The site on this DivIVA domain-containing protein from Actinomycetota poses a problem of mixed chemistry. Leucines, valines and a phenylalanine lie among arginines and aspartates, so a binder has to cover nonpolar surface without stranding the charges beside it. Here a 92-residue minibinder is edited, and each variant is compared with the reference, the best design so far. All structures and binding effects are computed rather than measured, and may be mistaken.

Target sequence: MWWCSLAEQAKFAVVSGRGYNPKQVDALFDLAKRQYENPNLVLVRASDLRGLRLGLVRGGYATNQVDAALDNLEDHFIKAEVTAFRERFGDQELAKRYSELRDALIPRLQREKTERFAKVSFLSRGYDKKKVDELCDQLLAHFDGTSRLKVSDIRRVQFSSTRRGYSMPQVDGFLDRVIEAMQLEITQ

Starting binder sequence: DDDDDAEWEAAYRRRNIIVLVTDEDGRSAYALVEVNAELDDEELRRSAFRAAIAKIRRGLVAWEDSDRREDGDDDEFEGSDGDYHVRVRILR

Predicted complex (target, then binder):
């Protein structure tokens, strides 16, 4: 039972510095437990976990431990969601959903370097365009089948900021859709 | 492509928050609700309340009989919507 292993992982250390708000973390994992216990309800989706921001407080939970547990939780939830989709609609519809998502991403990846996302003004900071473009080149190779990336390679990627960089909202939103495509790809 | 940019930026501005919902009978449930991250506190509480009600109407909460009272502050909105009377507290 994967929940028992996750529950053991969810015994988070309290740090003296800033960590995640224990009230929020405890409530989240209680809700996740309810989702595990009630597979016929949609209380929490994997995508809800990706978009969740937890507050930082002094004496909170160790962020690396909570992040690792949330990644595992997301992986389990996406697996369950894909299984349910496959049971209801079949393998052909699942493959079609993946293809549609993938095909929506490809045109952006094929743009010229420095032109993949909107650039912010000198008065604002965006992501380093070179590093973003390098990842996009790797993603294009991944979807082409000539290289292989893992969801973890995208989930924790960090870019330095610079003036006139790429729009952070656009890059982050796009990478969230890339993660969705890669998660479907894994479940085939 | 420009339409895709707007969609991705809008998705980035949407945010999930955790709420505690309590009904008249003392039953409670945690829920994740999606709100606009740029709302002020009053609008945020109202938006969270409406989102929580929508989930309750769709049967997307798991009620418990346990009393999950949180320490009081002003992050709570109480109201009625049809037959539903609930308190919705944003966990912060």
């Amino acid at each position: 039972m994967w929940w028992c292993s996750l529950a053991e992982q969810a015994k988070f250390a309290v740090v003296s510095g800033r960590g995640y708000n224990p009230k929020q973390v405890d409530a989240l994992f209680d809700l996740a437990k309810r989702q595990y216990e009630n597979p016929n309800l949609v209380l929490v989706r994997a995508s809800d976990l990706r978009g969740l921001r937890l507050g930082l407080v002094r004496g909170g939970y160790a962020t690396n431990q909570v992040d690792a547990a949330l990644d595992n939780l997301e992986d389990h939830f996406i697996k369950a969601e894909v299984t349910a989709f496959r049971e209801r609609f079949g393998d052909q519809e699942l493959a079609k959903r993946y293809s549609e998502l993938r095909d929506a991403l490809i045109p952006r990846l094929q743009r010229e370097k420095t032109e993949r996302f909107a650039k912010v003004s000198f008065l604002s900071r965006g992501y380093d365009k070179k590093k973003v473009d390098e990842l996009c080149d790797q993603l294009l190779a991944h979807f082409d089948g000539t290289s292989r990336l893992k969801v973890s390679d995208i989930r924790r990627v960090q870019f330095s900021s610079t003036r006139r960089g790429y729009s952070m909202p656009q890059v982050d939103g796009f990478l969230d859709r890339v993660i969705e495509a890669m998660q479907l790809e894994i479940t085939q | 492509d420009d339409d895709d940019d707007a969609e991705w930026e809008a998705a980035y501005r949407r945010r999930n928050i955790i709420v505690l919902v309590t009904d008249e009978d003392g039953r409670s449930a945690y829920a994740l609700v999606e709100v606009n991250a740029e709302l002020d506190d009053e609008e945020l509480r109202r938006s969270a309340f409406r989102a929580a009600i929508a989930k309750i109407r769709r049967g997307l909460v798991a009620w418990e009989d346990s009393d999950r009272r949180e320490d009081g502050d002003d992050d709570e909105f109480e109201g009625s919507d049809g037959d539903y009377h609930v308190r919705v507290r944003i966990l912060r």

Against the target, the D5S/E70N variant is predicted to perform on par with the reference, and is not kept. In the binder's first helix, Ser5 still rests against target Gln170 but lacks the salt bridge that Asp5 makes to target Arg108. Binder Asn70, in a loop, only grazes target Lys23. The bridge seems dispensable in this setting.

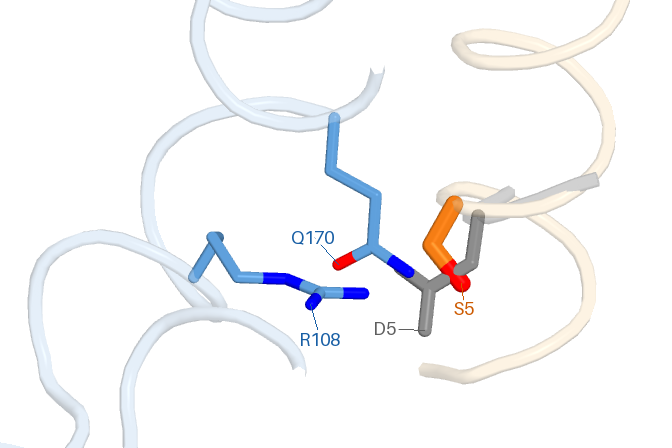
D5S beside target Arg108 and Gln170, with the old side chain gray, the new one orange and target residues blue. Dashes in these pictures mark polar contacts in a single prediction; the text counts only contacts that most of the models share.

Next to the reference, the R68Y/L91P variant is expected to bind worse. Binder loop residue Arg68 pairs with target Asp30, whereas Tyr68 finds no lasting partner. Binder Pro91 preserves the backbone hydrogen bond to target Gln24. The lost ion pair is a plausible cause, although proline may also constrain its loop unfavorably.

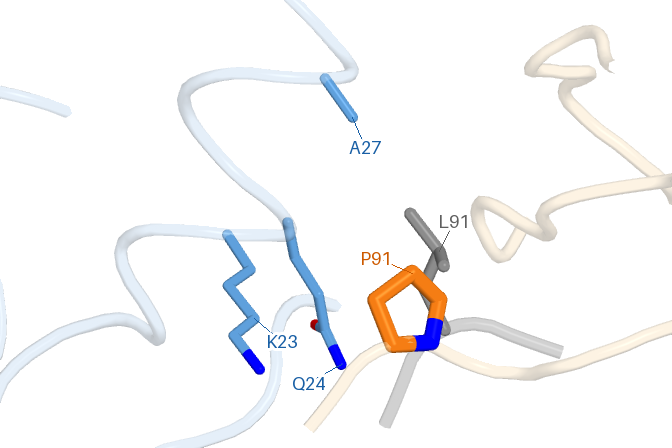
L91P with target Lys23, Gln24 and Ala27.

For the Y12R/N16W/E64R variant, the computed verdict is inconsequential, and the reference stands. Binder Arg12 gains a salt bridge to target Asp172 but approaches target Arg53. Binder Arg64 pairs with target Asp30 instead of Arg34, which becomes a like-charged neighbor. On the binder's first strand, Trp16 adds contact with target Gly51 but forfeits a hydrogen bond to the target Asp48 backbone. These gains and losses may cancel.

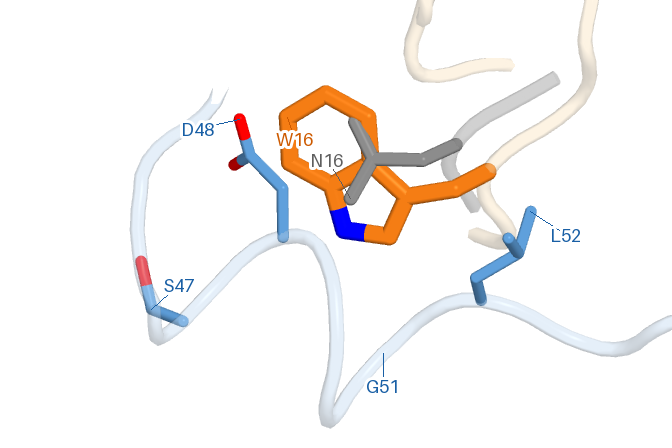
N16W with target Ser47, Asp48, Gly51 and Leu52.

L32H, G59I and R92Q together are a predicted impairment, and a large one. In the reference, Leu32 on the binder's second strand lies against target Leu31 and Val44, binder Gly59 skims target Leu41, and binder Arg92 makes a backbone hydrogen bond to target Asn21. The variant cannot be placed reliably on the target. Histidine may fit the nonpolar patch poorly, but no edit is isolated.

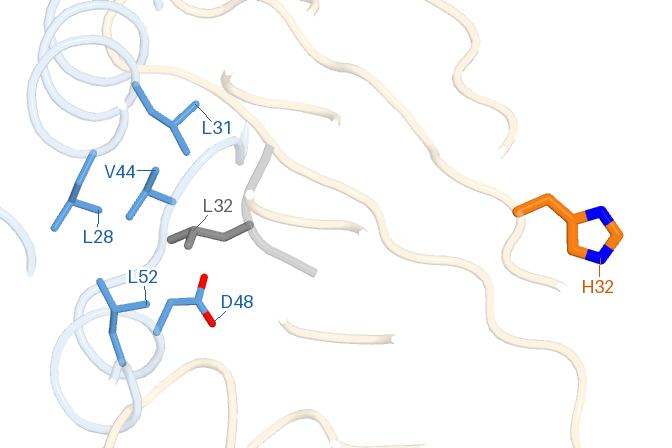
L32H overlaid on the reference pose, with target Leu28, Leu31, Val44, Asp48 and Leu52.

The modelled outcome of N16Q with L60E is improved engagement, and both edits enter the reference. Binder Gln16 gives up the hydrogen bond that asparagine makes to the target Asp48 backbone, but adds packing against target Gly51 and main-chain hydrogen bonds with Gly51 and Arg53. Binder Glu60 touches target Val42, as leucine does. The strand-like pairing may help, though it also appears in the weaker-ranked R68Y/L91P variant and so guarantees no gain.

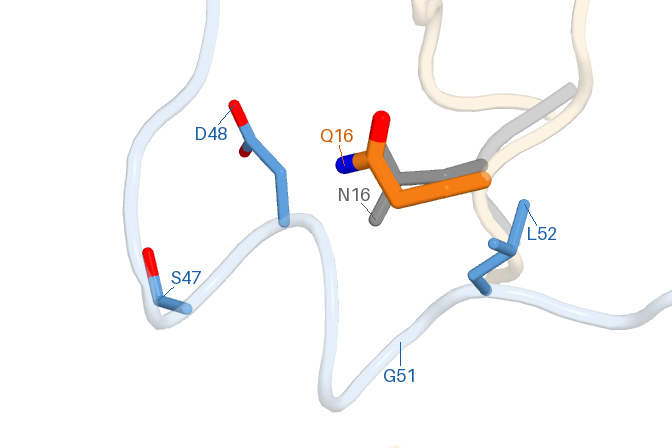
N16Q with target Ser47, Asp48, Gly51 and Leu52.

The I18K/E64Q variant is predicted to perform far worse than the reference, and yields no dependable complex. Ile18, on the binder's first strand, sits against target Gln24, Leu28 and Leu52, where lysine would probably bury a charge. Binder Gln64 also cannot form the salt bridge to target Arg34, so either edit could be responsible.

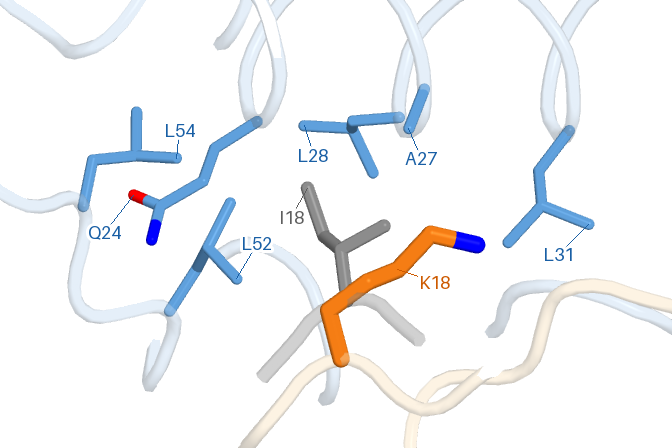
I18K with target Gln24, Ala27, Leu28, Leu31, Leu52 and Leu54.

Compared with the reference, the A29N/E64R variant is expected to bind worse. Binder Arg64 again bridges to target Asp30 while facing the positive Arg34, and binder Asn29 only brushes those two residues. Some packing disappears elsewhere, including that of binder Leu32 on target Leu31. Since E64R also occurs in a neutral variant, charge reversal alone may not explain the loss.

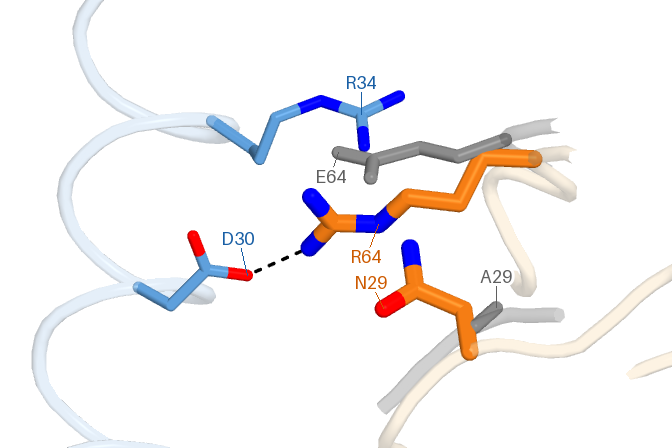
E64R and A29N with target Asp30 and Arg34.

The computed verdict on W8I with E64D is neutral, and neither is retained. In the binder's first helix, Ile8 keeps tryptophan's contacts with target Gly173, Phe174 and Arg177, exchanging Arg108 for Gln170. Binder Asp64 maintains the bridge to target Arg34. A smaller nonpolar group and a shorter acid apparently suffice.

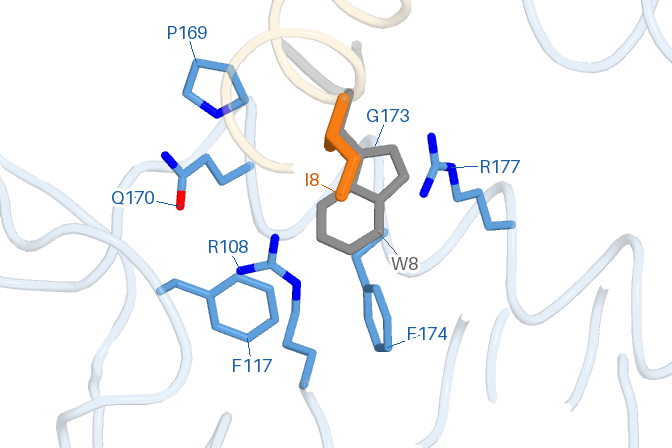
W8I with target Arg108, Phe117, Pro169, Gln170, Gly173, Phe174 and Arg177.

R15I with A62L is a predicted improvement, and this variant becomes the reference. On the binder's first strand, Ile15 stays against target Arg53 without setting two positive charges together. Binder loop residue Leu62 reaches target Arg34 as well as Leu43, which alanine already touches. Relieved repulsion and fuller packing may both contribute.

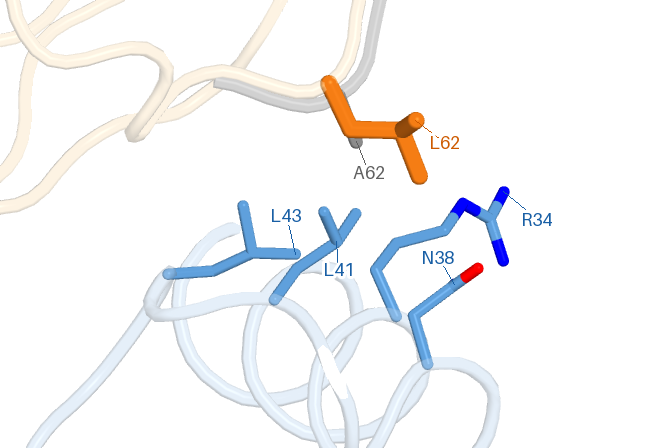
A62L with target Arg34, Asn38, Leu41 and Leu43.

For W8L, L32N and W63F, the modelled outcome is better engagement, and all three are carried forward. Binder Leu8 retains contact with target Gln170, Gly173, Phe174 and Arg177, losing Leu105. Binder Leu32, by now against target Leu28 and Asp48, gives way to an asparagine that touches target Leu31 and hydrogen-bonds to Asp48. Binder position 63 has no persistent contact either way. The new hydrogen bond is an attractive explanation, but the edits are not separated.

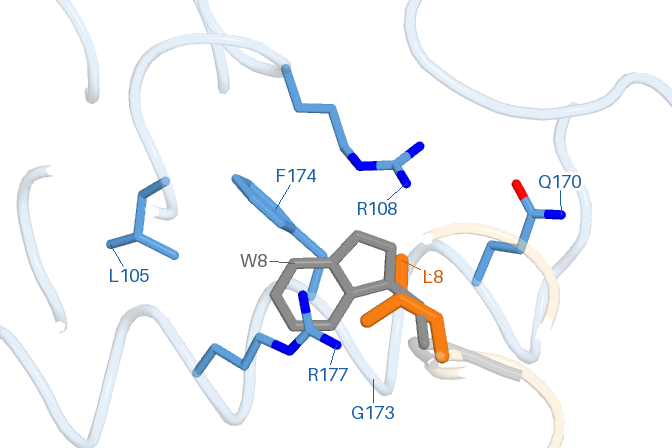
W8L with target Leu105, Arg108, Gln170, Gly173, Phe174 and Arg177.

Against the target, the D5A/A31E variant is predicted to perform worse than the reference. Binder Ala5 loses the bridge to target Arg108 and most contact with Gln170, while binder Glu31 brings a charge to the edge of target Leu31 and Leu43. Because D5S removes the same bridge without evident cost, reduced packing or the poorly placed acid seems the likelier cause.

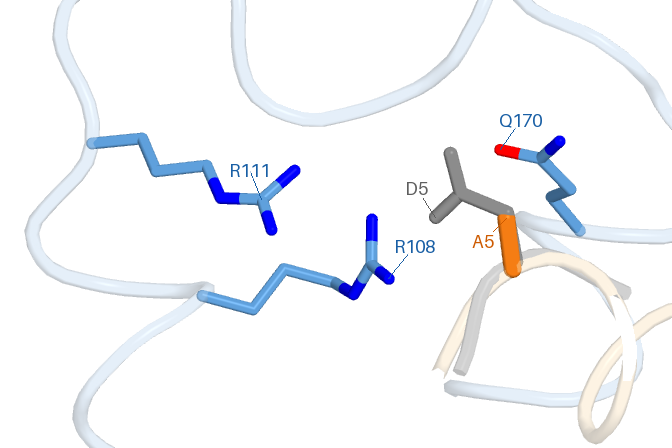
D5A with target Arg108, Arg111 and Gln170.

Next to the reference, the N32K/R92T variant is expected to bind far worse, and no credible binding arrangement emerges. Lysine could in principle pair with target Asp48, but may be too long for the space binder Asn32 occupies beside target Leu31. Replacing binder Arg92 may also disturb its backbone hydrogen bonds to target Asn21 and Lys23.

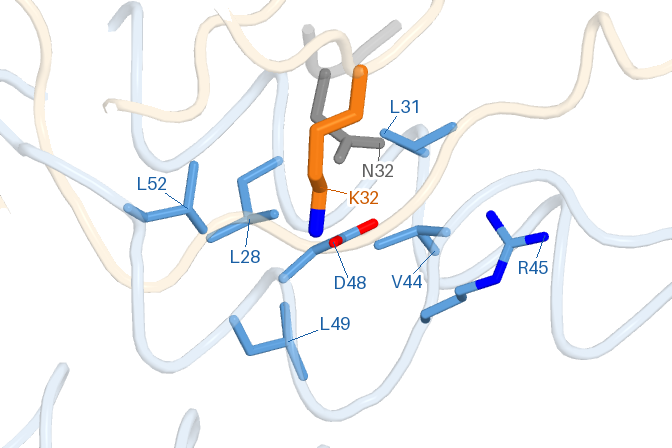
N32K overlaid on the reference pose, with target Leu28, Leu31, Val44, Arg45, Asp48, Leu49 and Leu52.

For Q16A with L91T, the computed verdict is strongly detrimental, with the binder's placement left uncertain. Alanine removes most of the binder side chain that lies along target Asp48, Gly51 and Leu52, and may thereby loosen the adjacent main-chain pairing. Binder Leu91 bonds to target Gln24 through its backbone, so the contacts do not reveal what threonine changes.

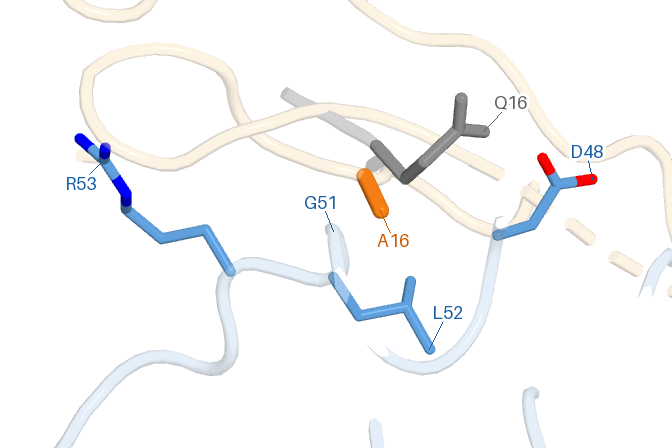
Q16A overlaid on the reference pose, with target Asp48, Gly51, Leu52 and Arg53.

Y30N with R92Y is a predicted impairment. On the binder's second strand, Asn30 still touches target Ala27 but replaces tyrosine's packing on target Asp30 with a hydrogen bond, which may not repay the loss of the ring. Binder Tyr92 keeps the backbone bond to target Asn21 and loses the one to Lys23.

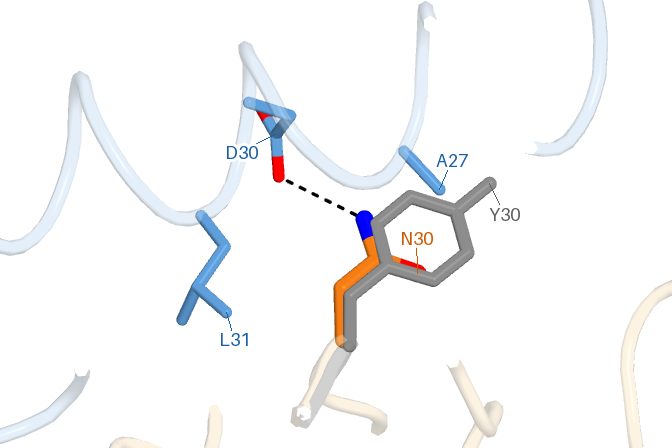
Y30N with target Ala27, Asp30 and Leu31.

The modelled outcome of D4N with E64L is a large loss of engagement, leaving no trustworthy pose. In the reference, binder Asp4 forms salt bridges with target Arg108 and Arg177, and binder Glu64 with target Arg34. Removing both acids probably weakens attraction at two separate parts of the site.

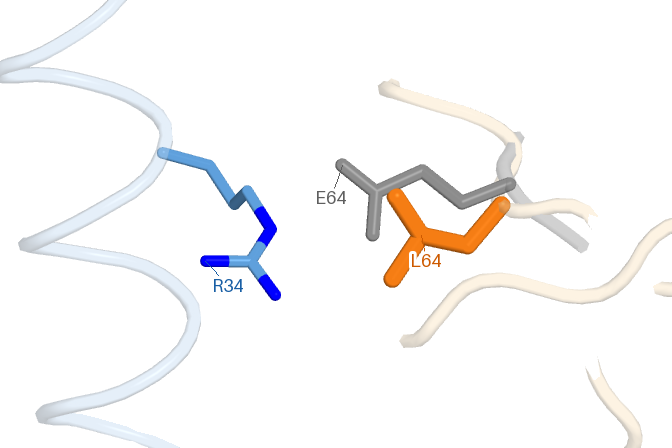
E64L overlaid on the reference pose, with target Arg34.

The best design overall is the W8L/L32N/W63F variant, which inherits N16Q, L60E, R15I and A62L. It is predicted to bind far better than the starting design, with a confidently modelled interface.

Final binder sequence: DDDDDAELEAAYRRIQIIVLVTDEDGRSAYANVEVNAELDDEELRRSAFRAAIAKIRRGEVLFEDSDRREDGDDDEFEGSDGDYHVRVRILR

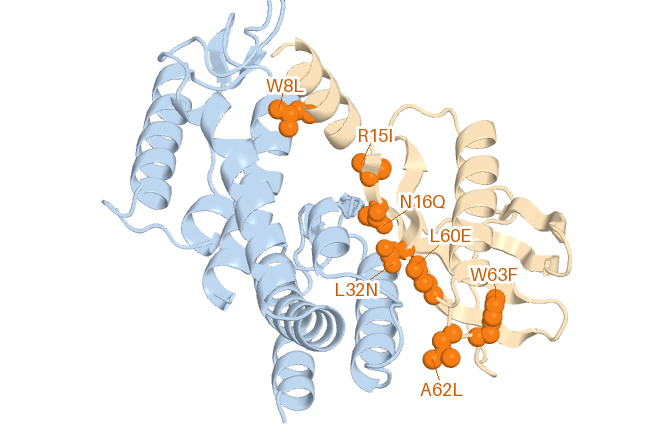
The final complex, with the target pale blue, the binder pale orange and side chains that differ from the start as orange spheres.

The predictions favor a binder that meets the target's arginines with acids, although every variant combines edits and single-position preferences remain inferences. Binder Asp4 and Asp5 face target Arg108, with Asp4 also reaching Arg177. Binder Glu60 pairs with target Arg45, and either acid at binder position 64 with target Arg34. Conversely, binder Arg68 answers target Asp30.

For packing, the favored binder residues are Leu8 against target Gly173 and Phe174, Ile15 against target Arg53, Ile18 against target Leu28 and Leu52, Tyr30 over target Ala27 and Asp30, and Leu62 against target Leu41 and Leu43. Neutral amides suit the region around target Asp48, where binder Asn32 supplies a hydrogen bond and binder Gln16 packs while pairing with the target backbone.

The predictions disfavor variants that, on the binder, put a charge at position 18 or 31, histidine or lysine at 32, or a much smaller side chain at 16 or 30. They also argue against replacing Arg68 or the terminal Leu91 and Arg92, and against neutralizing Asp4 and Glu64 together.